Biochemist: What is the target?

Structural biologist: A DUF4440 domain-containing protein from Bacteroidota. The site comprises its N-terminal helical region and a strand with an adjoining loop.

Biochemist: Here is the target sequence: MKKILITLLCLVALNTYAQTPKDKQAILDVLESQRQEWNKGNVEAYMQGYAKSDSLLFVGKNGPTYGWQKTLDNYKKGYPDKAAMGLLTFGIKKIDFLNQDVAFVLGSWNVKRAQDELKGYFTLLLKKINGQWKIIVDHSS

And the starting design, a three-helix minibinder of 75 residues: SNEAMARFYRREFKILFSEVKRLVRAIFKKYGDPEEDAEDVIKTAYKIAKGFPEPSVRLLFLSGVIRTFKAILAQ

Folding the sequences together gives this model.
Amino acid sequence: MKKILITLLCLVALNTYAQTPKDKQAILDVLESQRQEWNKGNVEAYMQGYAKSDSLLFVGKNGPTYGWQKTLDNYKKGYPDKAAMGLLTFGIKKIDFLNQDVAFVLGSWNVKRAQDELKGYFTLLLKKINGQWKIIVDHSS
Amino acid sequence: SNEAMARFYRREFKILFSEVKRLVRAIFKKYGDPEEDAEDVIKTAYKIAKGFPEPSVRLLFLSGVIRTFKAILAQ
């Protein structure tokens, strides 16, 4: 029994070691896809990083917004064209797992425009839904 | 805050590792194996978990162990 259980501990450790970088990279790929689509001026493609759910929570300067569609509508109002959207960059500070399917991200964002530069920080909760990481909570300052 | 997250990870580690200990001891009792060997498995699980530098990854390891050892007990 002892040798069997120790072998299983080692196998679980190998899987944990192999799977964690894959999950971190998948989360980074979601954010990179968002950055690329934003910089093309495609706010609807940017929104694909978020869970399509009435329970999506976005907290911005003006308070909470509930739901995927309302979040999209607010982005369209705040960033009505490519000049307003500017050039987005991210600085990822931290990716932590709460369990196999839920991750926390801390990062910074920067939008450079012709006449100014906007910047702030965000915290995200992501959930793995049907094998894909989607943002379920976004608090951006 | 970082302090709140660190406290969360320490608390969750203790909870999950306590479950790992319970499951190991239950498996050894079910199969009638020496209690000393159960303690060796428990010590090994702790060493492996602490070998992951990131606290959140330690929780992922322990969760995987719990899932695996529950399946063994269910046989």

Structural biologist: All the structures and effects we discuss come from models, and none has been checked by experiment. Each mutant is compared with the working design, the best so far.

Biochemist: What does leucine in place of Val65 do?

Structural biologist: Predicted binding is about the same. Either side chain in the binder's third helix meets the target's Leu9 and Val12, though some contacts elsewhere drop away. Val65 stays.

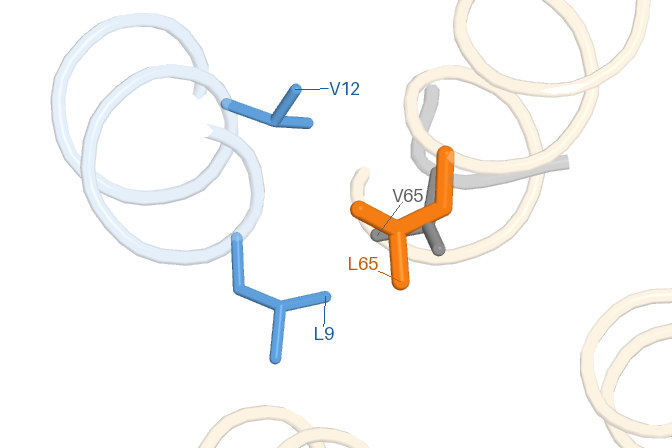
Leucine in place of Val65 by the target's Leu9 and Val12, with the old side chain gray, the new orange and target residues blue. Each close-up shows one of several predicted models, with close polar atoms joined by dashes; a bond that most other predictions lack is treated as absent in the text.

Biochemist: And tyrosine in place of Glu54?

Structural biologist: That mutant is a poorer predicted binder. The loop glutamate forms a salt bridge with the target's Lys24, while tyrosine finds no lasting partner. Losing the charge pair probably explains it, and Glu54 stays.

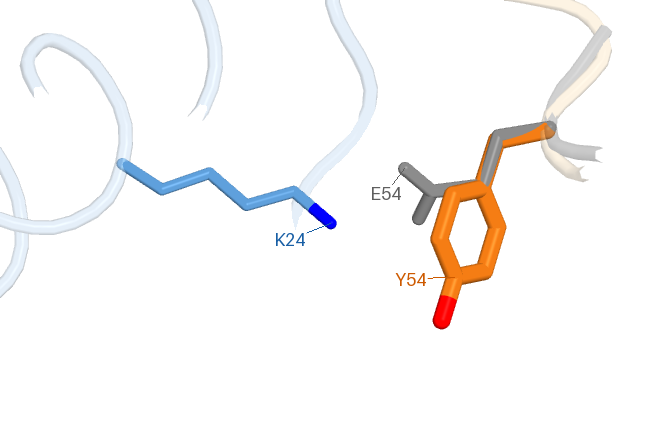
Tyrosine in place of Glu54, with the target's Lys24.

Biochemist: Methionine in place of Phe61?

Structural biologist: It is predicted to bind about as well. The ring, in the third helix, covers the target's Leu9, Val12 and Ala13; methionine retains only Ala13. The contacts don't explain why that costs so little. Phe61 remains.

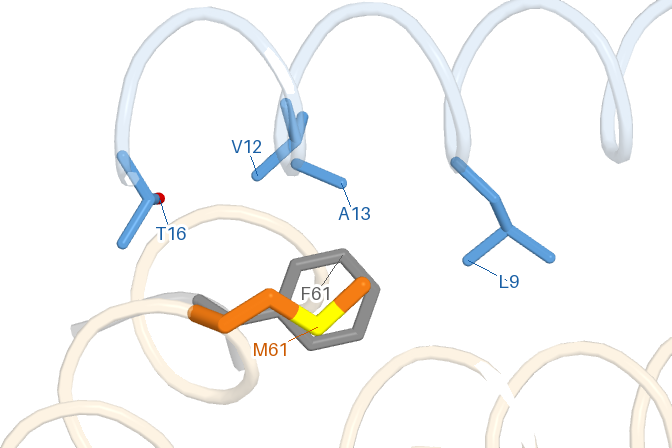
Methionine in place of Phe61, near the target's Leu9, Val12, Ala13 and Thr16.

Biochemist: What about tyrosine in place of Phe28?

Structural biologist: The prediction hardly moves. In the first helix, phenylalanine lies against the target's Met1, Lys2 and Leu5. Tyrosine keeps Met1 and Leu5 and hydrogen-bonds to the Lys2 backbone, for no net benefit, so it is dropped.

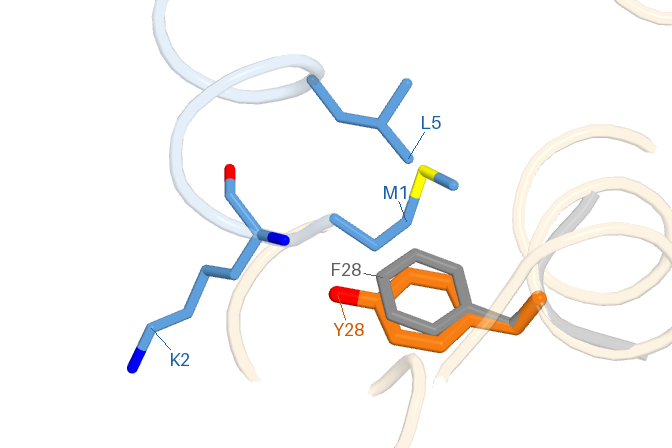
Tyrosine in place of Phe28, beside the target's Met1, Lys2 and Leu5.

Biochemist: Glutamate in place of both Asp33 and Asp40?

Structural biologist: Neither a better nor a poorer predicted binder. Loop position 33 still touches the target's Met1, and position 40, in the second helix, still pairs with its Lys2. Charges and partners are conserved, and the aspartates stay.

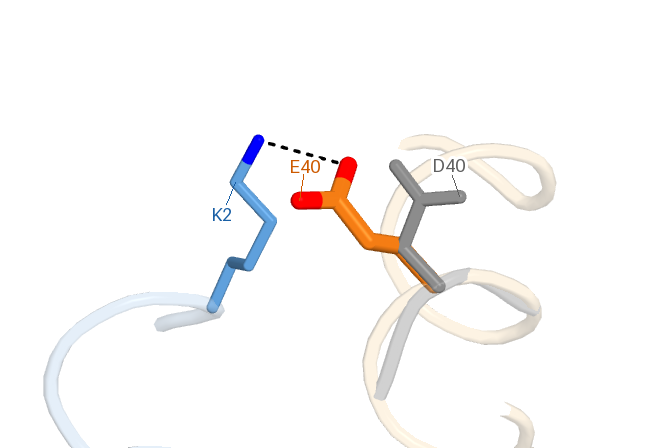
Glutamate in place of Asp40, with the target's Lys2.

Biochemist: Leucine in place of Ile27, with proline in place of Asp33?

Structural biologist: Predicted binding is comparable. Leucine, in the first helix, keeps the target's Leu5, but both positions let go of Met1, suggesting that those contacts are dispensable. Neither mutation is kept.

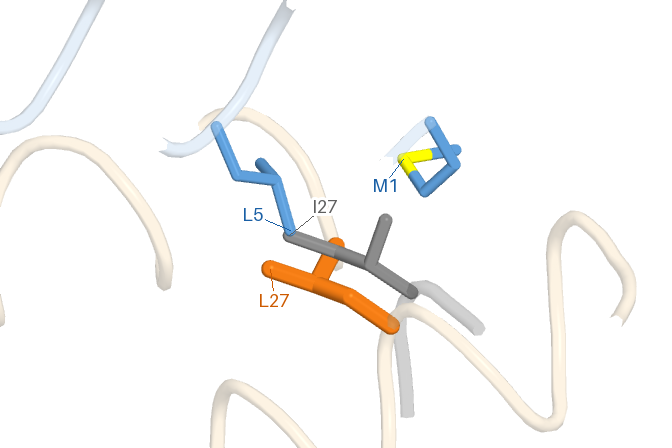
Leucine in place of Ile27, near the target's Met1 and Leu5.

Biochemist: Alanine in place of Phe28, and tyrosine in place of Phe61?

Structural biologist: This pair is predicted to bind much as before. Alanine gives up the target's Met1, Lys2 and Leu5, while tyrosine preserves its ring's contacts and adds a hydrogen bond to the backbone of the target's Leu9. Loss and gain might cancel, or both might be small. The phenylalanines stay.

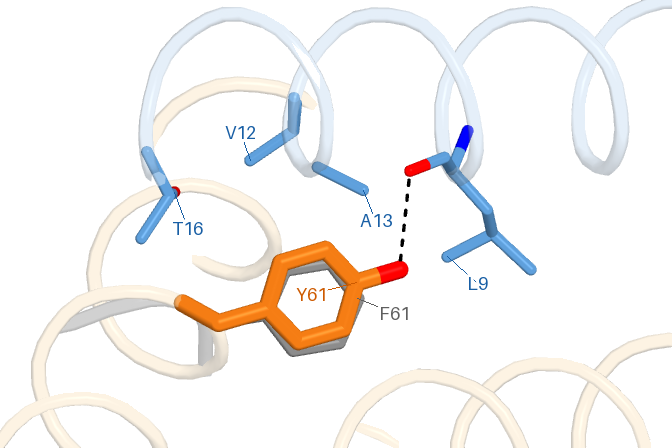
Tyrosine in place of Phe61, by the target's Leu9, Val12, Ala13 and Thr16.

Biochemist: Lysine in place of Ile48, plus alanine in place of Val65?

Structural biologist: There is no clear change in predicted binding. Lysine, in the second helix, keeps the target's Leu9 and adds Cys10, plausibly through its hydrocarbon stem. Alanine only grazes Leu9 and Val12. Neither goes forward.

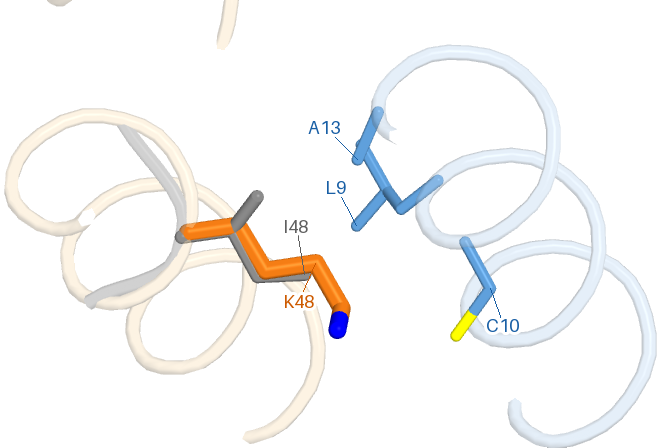
Lysine in place of Ile48, near the target's Leu9, Cys10 and Ala13.

Biochemist: Glutamate in place of Asp40, alone?

Structural biologist: It is an equivalent predicted binder. Either acid forms the salt bridge with the target's Lys2, so the extra length seems immaterial. Asp40 stays.

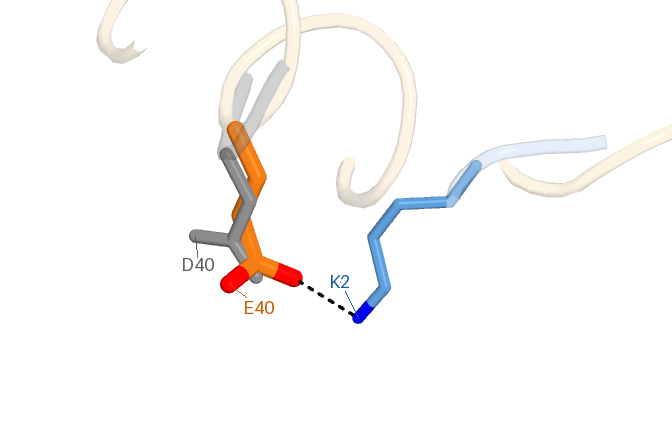
Glutamate in place of Asp40, facing the target's Lys2.

Biochemist: How does leucine in place of Tyr31 fare?

Structural biologist: About the same in predicted binding. This first-helix position touches the target's Met1 with or without a ring, although the binder's Asp33 loses that contact. Tyr31 remains.

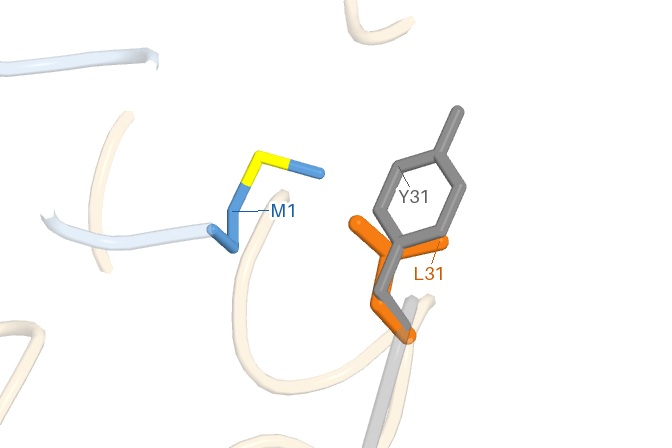
Leucine in place of Tyr31, beside the target's Met1.

Biochemist: Tryptophan in place of the binder's Met5?

Structural biologist: The mutant is predicted to bind similarly. Methionine, early in the first helix, only brushes the target's Lys94 and Asp96. The larger tryptophan reaches its Phe104, but that aromatic contact brings no evident advantage and is not adopted.

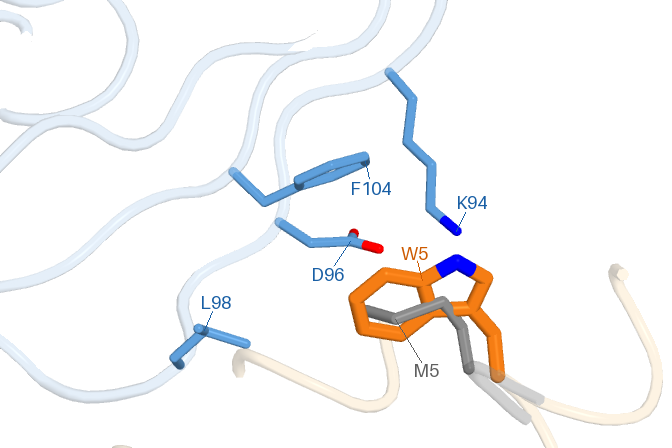
Tryptophan in place of Met5, with the target's Lys94, Asp96, Leu98 and Phe104.

Biochemist: Aspartate in place of Glu35, with glutamate in place of Asp40?

Structural biologist: Predicted binding holds level. Position 35, in the second helix, has no stable target partner either way, and position 40 keeps its bridge to the target's Lys2. The binder's Val41 picks up the target's Ile6, but the working design is unchanged.

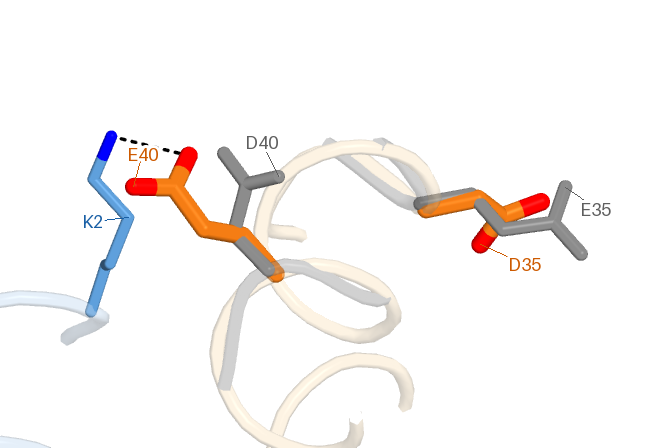
Glutamate in place of Asp40 and aspartate in place of Glu35, with the target's Lys2.

Biochemist: Isoleucine in place of Phe69?

Structural biologist: It is predicted to bind roughly as well. The third-helix ring rests on the target's Leu5, Leu8 and Leu9, and isoleucine holds none of them steadily. That tolerance is not explained by the contacts. Phe69 stays.

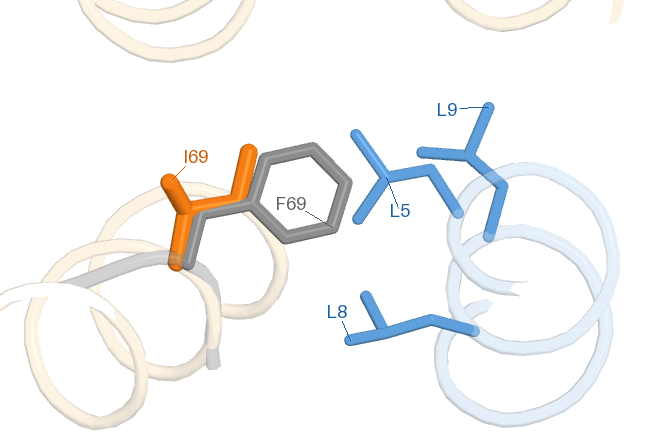
Isoleucine in place of Phe69, near the target's Leu5, Leu8 and Leu9.

Biochemist: Leucine in place of Ile48, and aspartate in place of Glu54?

Structural biologist: Together they make a similar predicted binder. Leucine extends from the target's Leu9 to Cys10 and Ala13. Aspartate keeps the bridge to its Lys24, though close to the like-charged Asp96. That fits a need for negative charge at 54, but neither mutation is kept.

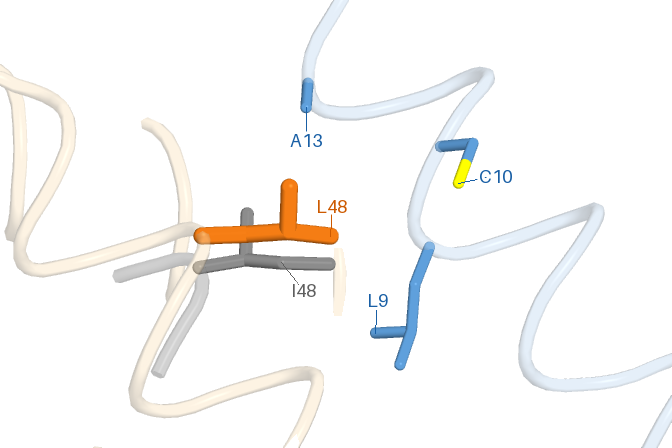
Leucine in place of Ile48, by the target's Leu9, Cys10 and Ala13.

Biochemist: Methionine in place of Val57?

Structural biologist: This one is predicted to bind better. Valine, early in the third helix, scarcely reaches the target's Thr16 and Thr20, whereas methionine settles against Tyr17 and Thr20. Its longer, flexible chain probably fills space that valine leaves open. The binder's Tyr9 also moves its hydrogen bond from the target's Asp96 to the Phe97 backbone. Met57 joins the working design.

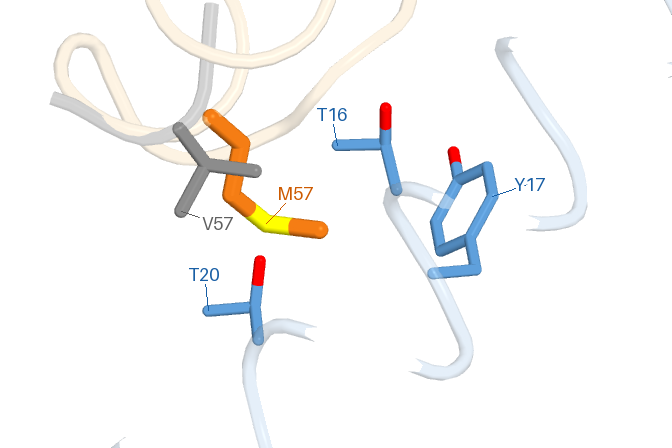
Methionine in place of Val57, with the target's Thr16, Tyr17 and Thr20.

Biochemist: Leucine in place of Phe52, with phenylalanine in place of Leu60?

Structural biologist: The result is a better predicted binder than the Met57 design. Loop position 52 gives up the target's Ala13 and Thr16 but keeps Tyr17, which the binder's Pro53 now touches too. In the third helix, Leu60 meets the target's Phe97, Asn99 and Gln100; phenylalanine loses Asn99 but adds Thr16, Gln19 and Thr20, spanning the target's helix and strand. The binder's Tyr9 returns to Asp96. The broad ring may fit that junction better, but neither mutation appears alone, so the credit cannot be divided. Both go forward.

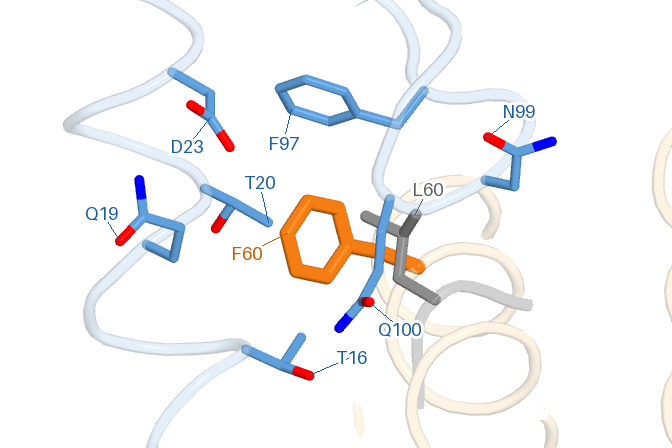
Phenylalanine in place of Leu60, among the target's Thr16, Gln19, Thr20, Asp23, Phe97, Asn99 and Gln100.

Biochemist: Isoleucine in place of Leu59?

Structural biologist: It is predicted to bind far worse. Leucine, in the third helix, lies against the target's Leu98, and isoleucine loses that contact. Branching nearer the backbone may shorten its reach or disturb the helix. The binder's Tyr9 leaves Asp96 for the Phe97 backbone again, but since that also happens in an improved mutant, it is unlikely to be the sole cause. Leu59 stays.

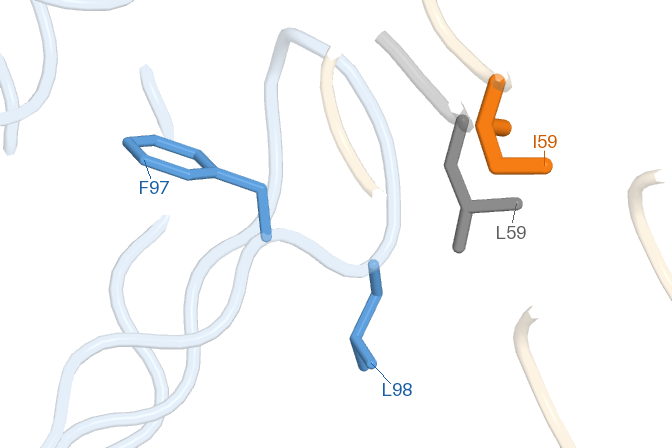
Isoleucine in place of Leu59, near the target's Phe97 and Leu98.

Biochemist: Which design is best overall?

Structural biologist: The one carrying Leu52, Met57 and Phe60. It is a far better predicted binder than the start, and its interface is modelled with confidence: SNEAMARFYRREFKILFSEVKRLVRAIFKKYGDPEEDAEDVIKTAYKIAKGLPEPSMRLFFLSGVIRTFKAILAQ

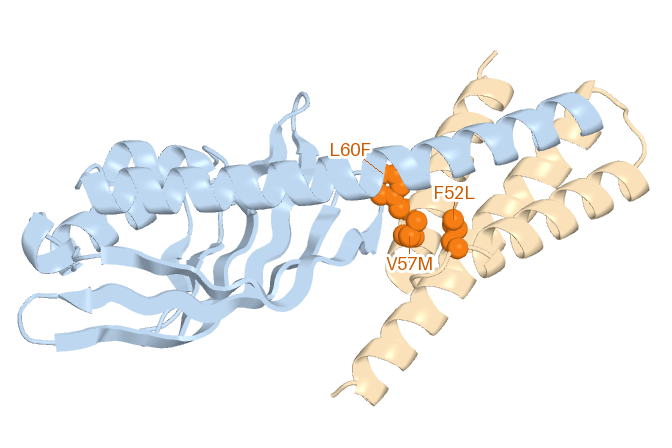
The final complex, with the target pale blue, the binder pale orange and side chains that differ from the start as orange spheres.

Biochemist: So what does this target want from a binder?

Structural biologist: The predictions favor a close fit where the target's helix meets its strand. That means a long nonpolar side chain such as methionine at binder position 57, against the target's Thr16 to Thr20 stretch; leucine at 59, against its Leu98; and phenylalanine at 60, reaching from helix to Phe97, accompanied by leucine at 52. They also favor an acid at 54 for the target's Lys24.

Binder positions 28, 48, 61, 65 and 69 cover the hydrophobic face around the target's Leu5 and Leu9, and Asp37 and Asp40 pair with its Lys2. That region tolerates the substitutions tried, but none improves predicted binding. The changes to avoid are trading the acid at 54 for a neutral ring and, above all, putting isoleucine in place of Leu59.